# Minibinder variants against a ubiquinone/menaquinone biosynthesis methyltransferase

The target was a ubiquinone/menaquinone biosynthesis methyltransferase from Pseudomonadota.

Target sequence: MMNFDDKAKTWDSDPVKEERTLAVAIALRQRVPLAHDWHALEYGCGTGQLSFALQADLGRVTLADSSPGMLAVLQEKIIAAGLSHLHPLALDLMTDPPPAERYDLIYTLMTLHHVTDTHRLLKVFHGLLRPGGWLGIADLDQEDGSFHGPGFTGHMGFDRDALRSQLAEAGFARADFSTCFLMKKATDQGVREYPLFLAVATRP

Starting binder sequence: GETKIQRDFRYAKEIIRELLKLARRMAGDDKKFLKEWEKLKKEFERIMKMDEDGADEEEVLKKYQALVQKLLRLISKILRR

All structures and binding effects here were computed, and only experiments could confirm them.

## 1. Glu18Asp

Glu18Asp shortened an acidic side chain in the binder's first helix. The starting design could not be placed reliably on the target, so the glutamate's contacts were unknown. The variant ranked about the same and was not kept. Its placement was also uncertain.

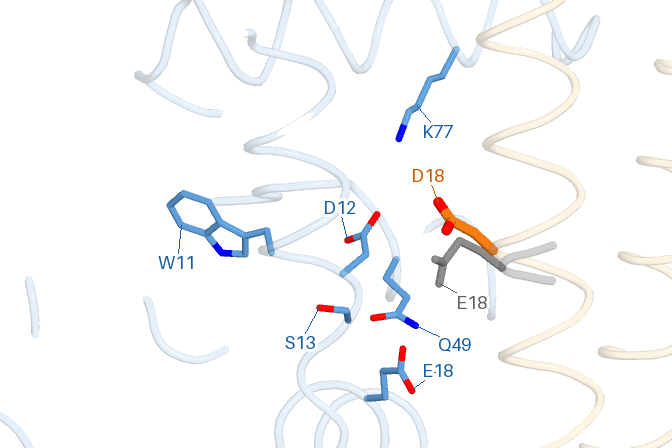
Binder Glu18Asp near target Trp11, Glu18 and Gln49, with the old side chain gray, the new one orange and target residues blue. Dashes in these pictures mark polar contacts in a single prediction; some don't hold up in repeat predictions, and the text doesn't count them.

## 2. Glu14Trp

Glu14Trp put a large aromatic in place of another first-helix glutamate with undefined contacts. This was predicted to diminish binding relative to the start. No dependable pose emerged to explain why.

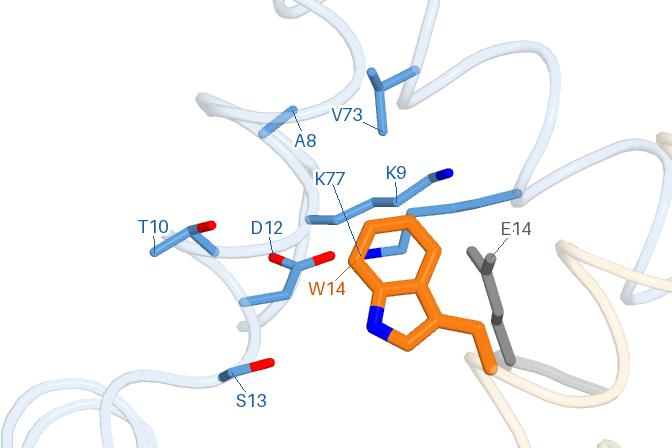
Binder Glu14Trp with target Asp12, Val73 and Lys77.

## 3. Gln6Glu

Gln6Glu added a negative charge early in helix 1, where the glutamine had no established partner. Predicted binding was essentially unchanged. The binding mode stayed unresolved, and the start remained the current lead.

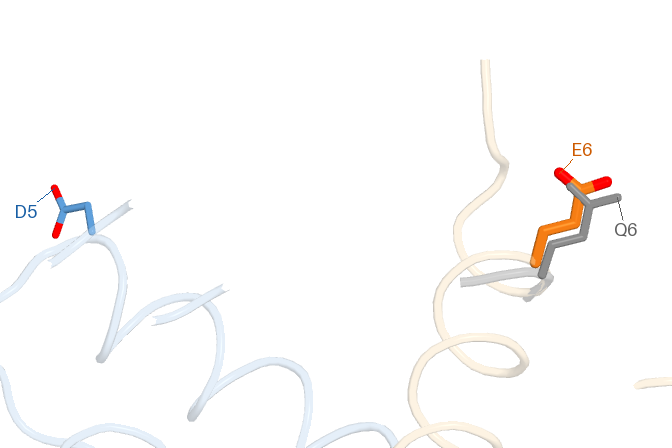
Binder Gln6Glu with target Asp5.

## 4. Leu72Lys

In helix 3, Leu72Lys exchanged a hydrophobic residue of unknown contacts for a positive one. The variant ranked worse than the start. It could not be placed reliably either, leaving the cause open.

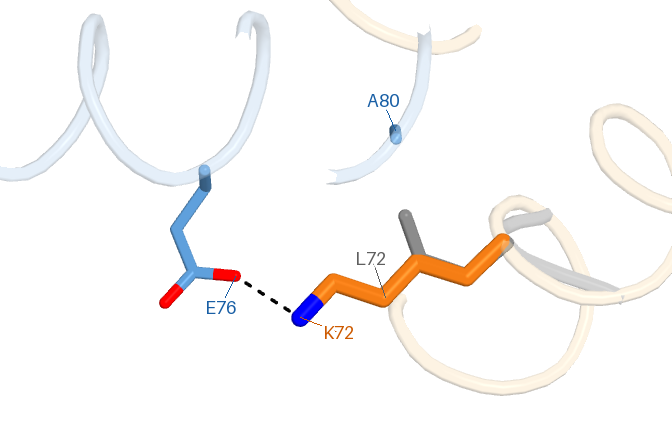
Binder Leu72Lys near target Glu76 and Ala80, with the old binder laid onto the new pose.

## 5. Lys21His

Lys21His replaced a first-helix lysine, whose partners were likewise unknown, with a shorter, mostly neutral side chain. The ranking hardly moved. The pose was still uncertain, and the mutation was dropped.

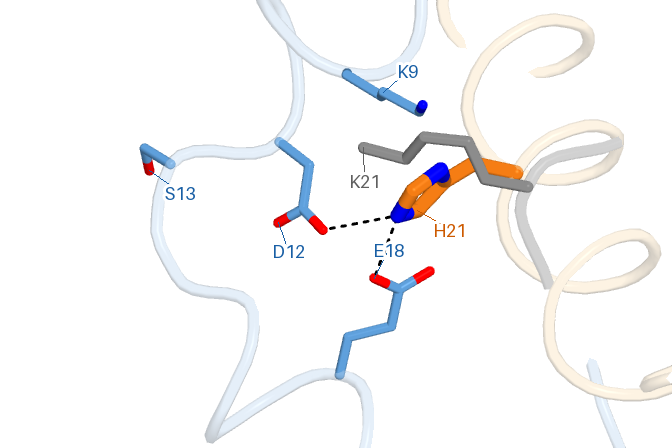
Binder Lys21His with target Asp12, Ser13 and Glu18.

## 6. Asp8Leu

Asp8Leu swapped a first-helix aspartate with no assignable contacts for an aliphatic residue. It was predicted to boost binding greatly and became the current lead. The binder now took a well-defined pose, with Leu8 against target Ile79 and Ala80. This nonpolar patch probably suited leucine because burying a carboxylate there would strip away its water without compensation.

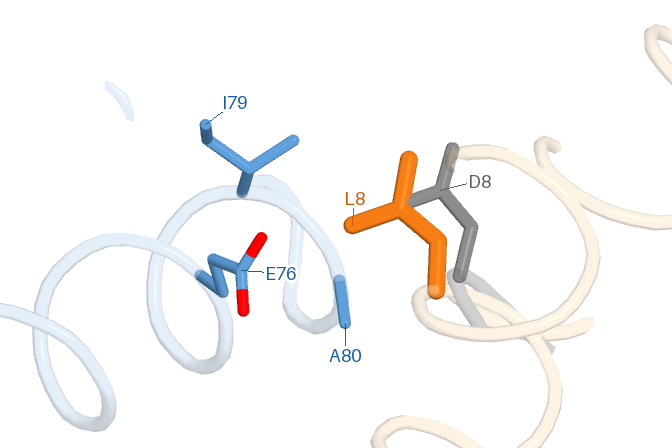
Binder Asp8Leu with target Glu76, Ile79 and Ala80.

## 7. Gln69Met

Gln69Met altered a third-helix glutamine that hydrogen-bonded to the backbone of target Ala81 and Gly82 and rested on Leu83. The variant ranked far worse than the current lead. Methionine kept the Leu83 contact but lost the hydrogen bonds, and binder Leu22 no longer met target Glu18. The amide had probably helped anchor the binder at the end of a target helix, where backbone groups need polar partners.

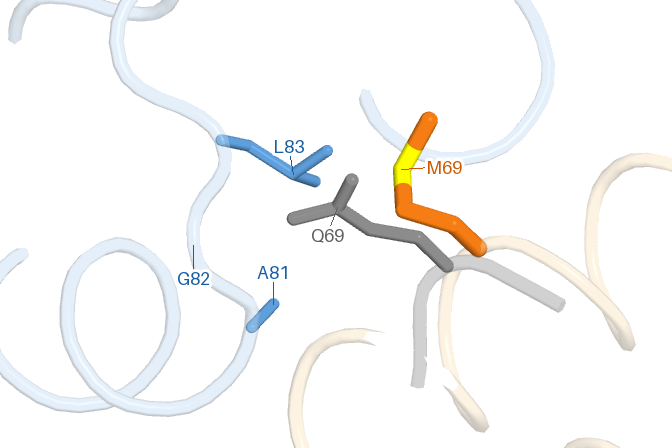
Binder Gln69Met with target Ala81, Gly82 and Leu83.

## 8. Leu8Tyr

Leu8Tyr enlarged the residue lying against target Ile79 and Ala80. It was predicted to diminish binding sharply. The binder lost its defined pose, suggesting that this patch accommodated leucine more readily than a long, rigid ring with a polar tip.

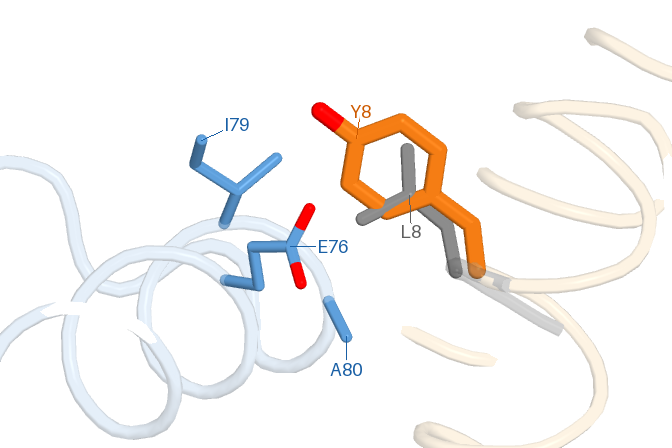
Binder Leu8Tyr near target Glu76, Ile79 and Ala80, with the variant laid onto the earlier pose.

## 9. Ala12Trp

Ala12Trp added bulk in helix 1, where alanine only grazed target Ala80. This variant ranked far below the current lead. No reliable placement remained, perhaps because the indole could not fit between the two proteins.

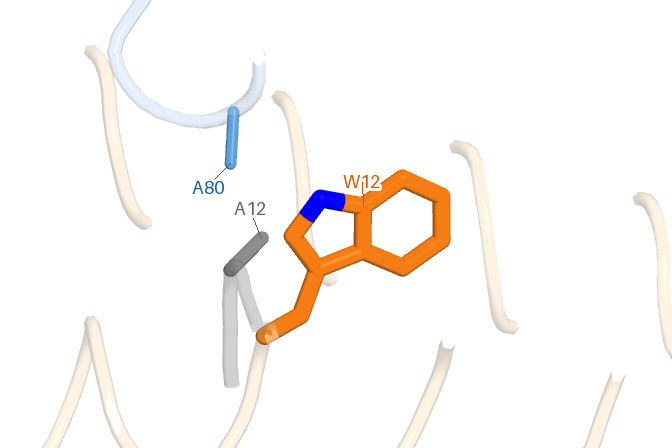
Binder Ala12Trp with target Ala80.

## 10. Tyr11Phe/Ser76Val

Tyr11Phe/Ser76Val removed hydroxyls from helices 1 and 3. Binder Tyr11 had lain across target Val73, Glu76 and Lys77, while binder Ser76 just brushed target Arg29. Together, the mutations were predicted to diminish binding greatly. The pose became uncertain, and the loss could not be assigned to either one.

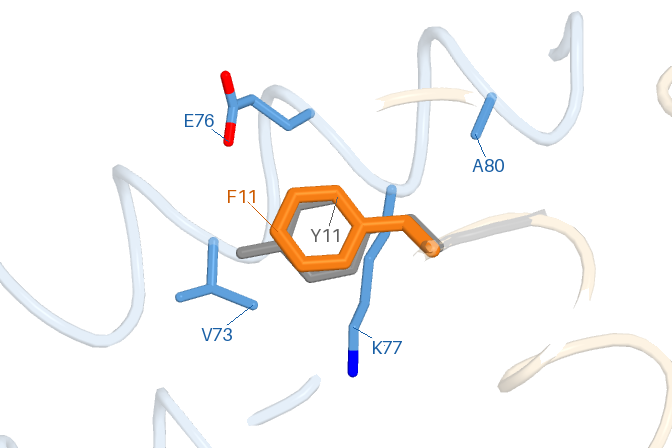
Binder Tyr11Phe near target Val73, Glu76 and Lys77, with the variant laid onto the earlier pose.

## 11. Tyr11Gln

Tyr11Gln changed only the tyrosine covering target Val73, Glu76 and Lys77. It ranked far worse than the current lead. The binder again lacked a clear pose. A flexible amide probably could not replace the ring's broad contact with the valine and the nonpolar stems of the charged residues.

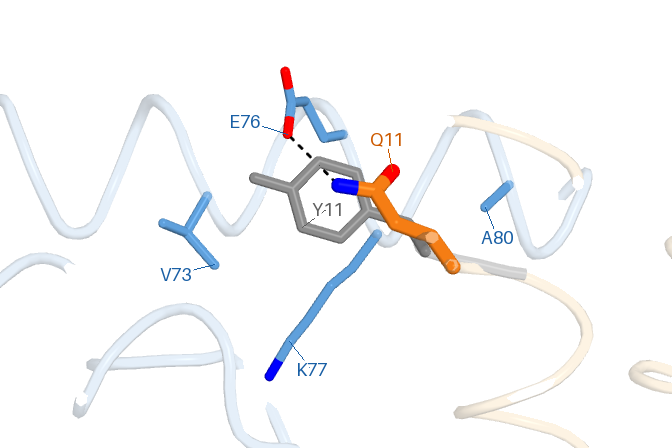
Binder Tyr11Gln with target Val73, Glu76 and Lys77.

## 12. Glu18Leu

Glu18Leu removed a binder carboxylate that touched target Trp11 and sat near the like charge of the target's own Glu18. The variant ranked far better and became the current lead, retaining Asp8Leu.

The pose shifted, and Leu18 settled against target Leu22 and Gln49. Binder Ala12, Ile15 and Lys21 gained packing with target Ala80, Phe52 and Glu18, respectively. Binder Arg7 stopped packing against target Glu76, and target Glu18 lost its contact with binder Leu22 and its salt bridge to binder Arg25. Relieved repulsion and added hydrophobic contact likely outweighed these losses. Glu18Asp had kept the charge and changed little, though in a design without Leu8.

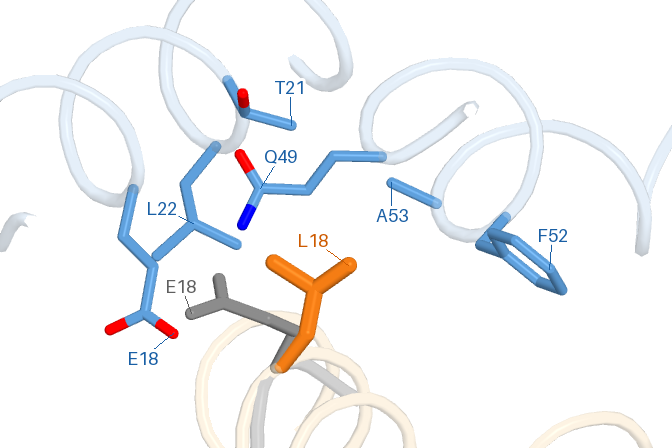
Binder Glu18Leu near target Glu18, Leu22 and Gln49, with the old binder laid onto the new pose.

## 13. Leu19Ala

Leu19Ala trimmed a first-helix residue in marginal contact with target Phe52 and Ala53. The mutation was predicted to diminish binding. Alanine made no steady target contact, and the pose moved. Binder Leu18 traded target Leu22 for Glu18, binder Ala12 and Lys21 lost packing, and binder Arg7 and Met26 gained some. A larger side chain here may have supported the interface indirectly.

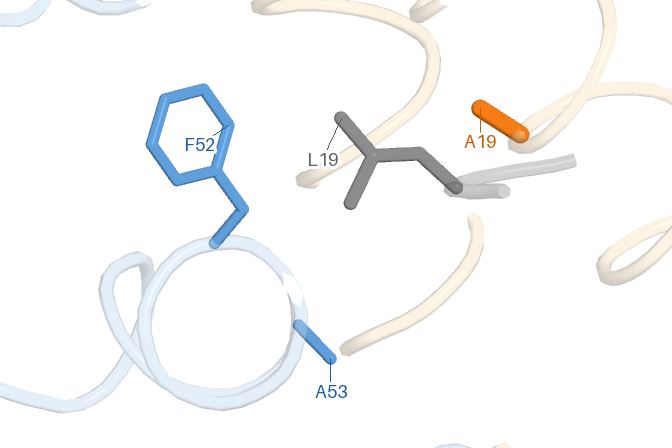
Binder Leu19Ala with target Phe52 and Ala53.

## 14. Arg7Tyr

Arg7Tyr replaced the first-helix arginine that formed a salt bridge with target Glu76. The result ranked far worse than the current lead. In a shifted pose, Tyr7 met target Phe4 and binder Arg10 paired with target Asp5. Binder Leu8, Tyr11 and Ala12 lost contact with target Glu76, Val73 and Ala80, respectively, although Tyr11 found other partners. The original salt bridge had probably helped keep helix 1 in register.

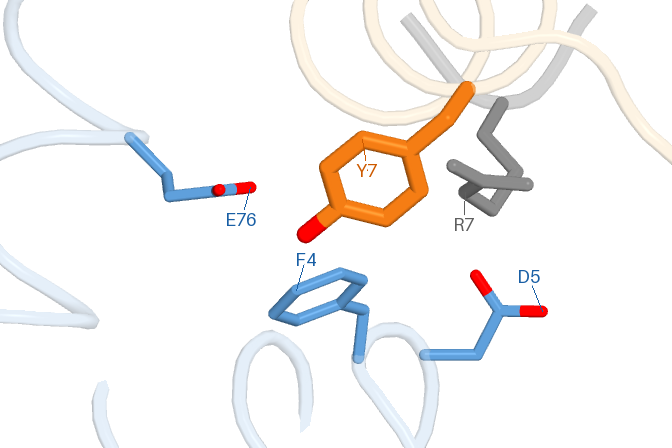
Binder Arg7Tyr near target Phe4, Asp5 and Glu76, with the old binder laid onto the new pose.

## 15. Leu72Asn/Leu79Ser

Leu72Asn/Leu79Ser made two third-helix positions polar. Binder Leu72 had rested on target Gln55 and Ala56, and Leu79 on target Arg29 and Asp57. The pair was predicted to boost binding and was carried into the current lead.

Asn72 hydrogen-bonded to target Gln55 while still touching Ala56, and Ser79 hydrogen-bonded to target Asp57. Binder Ser76 gained hydrogen bonds to target Asp57 and the Ala56 backbone, and binder Val68 reached target Leu83. This polar stretch appeared to favor compact hydrogen-bonding partners, though neither mutation was tested alone.

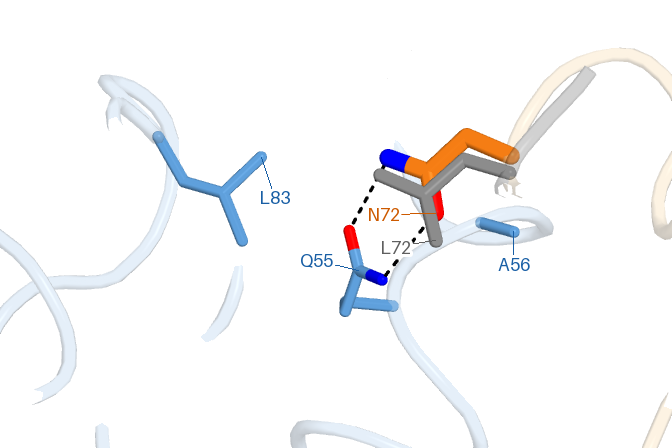
Binder Leu72Asn with target Gln55, Ala56 and Leu83.

## 16. Ala12Ile

Ala12Ile enlarged the alanine that now sat against target Ala80. It ranked level with the current lead and was not kept. Isoleucine reached target Ala81 as well, and binder Gln65 gained a hydrogen bond to the Ala80 backbone. However, binder Leu8 lost target Ile79 and binder Ile15 lost target Ala81, so gains and losses may have cancelled.

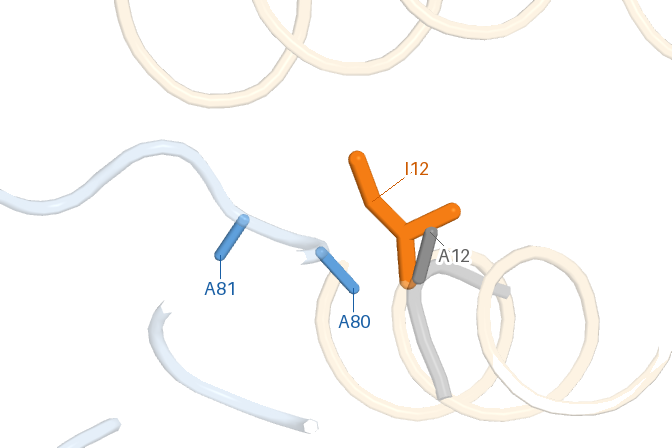
Binder Ala12Ile with target Ala80 and Ala81.

## 17. Leu19Ile

Leu19Ile moved the branch point of a side chain that lightly touched target Phe52 and Gln55. Predicted binding stayed about the same, so leucine was retained. Isoleucine made the same faint contacts, presumably supplying the bulk that alanine had lacked.

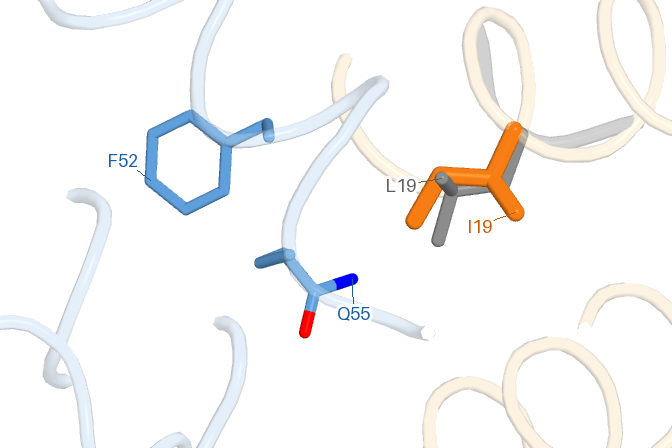
Binder Leu19Ile with target Phe52 and Gln55.

## Best design and target preferences

The best design carried Asp8Leu/Glu18Leu/Leu72Asn/Leu79Ser. It ranked far better than the start and had a confidently predicted interface.

Final binder sequence: GETKIQRLFRYAKEIIRLLLKLARRMAGDDKKFLKEWEKLKKEFERIMKMDEDGADEEEVLKKYQALVQKLNRLISKISRR

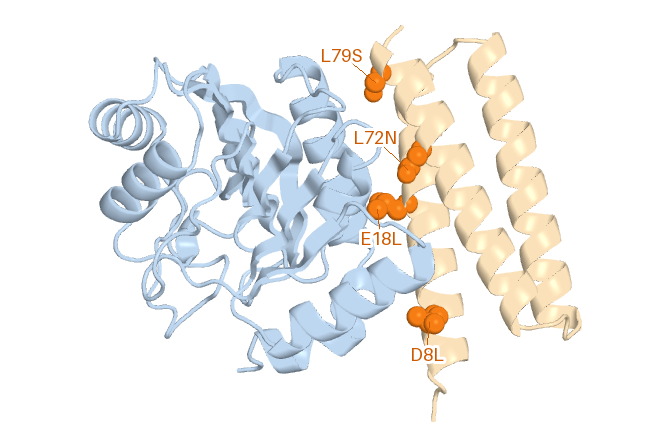
The final complex, with the target pale blue, the binder pale orange and side chains that differ from the start as orange spheres.

On binder helix 1, the predictions favored leucine at position 8 against target Ile79 and Ala80, and at position 18 against target Leu22, Gln49 and Ala53. They also favored keeping Arg7 paired with target Glu76, Tyr11 across target Val73, Glu76 and Lys77, and leucine or isoleucine at position 19. Position 12 tolerated alanine or isoleucine.

On helix 3, they favored hydrogen-bonding side chains: glutamine over methionine at position 69, and Asn72 together with Ser79 facing target Gln55 and Asp57, with binder Ser76 between them.

The predictions argued against acidic residues at binder positions 8 and 18, tyrosine at 7 or 8, tryptophan at 12 or 14, glutamine at 11, alanine at 19, lysine at 72, and the Tyr11Phe/Ser76Val pair.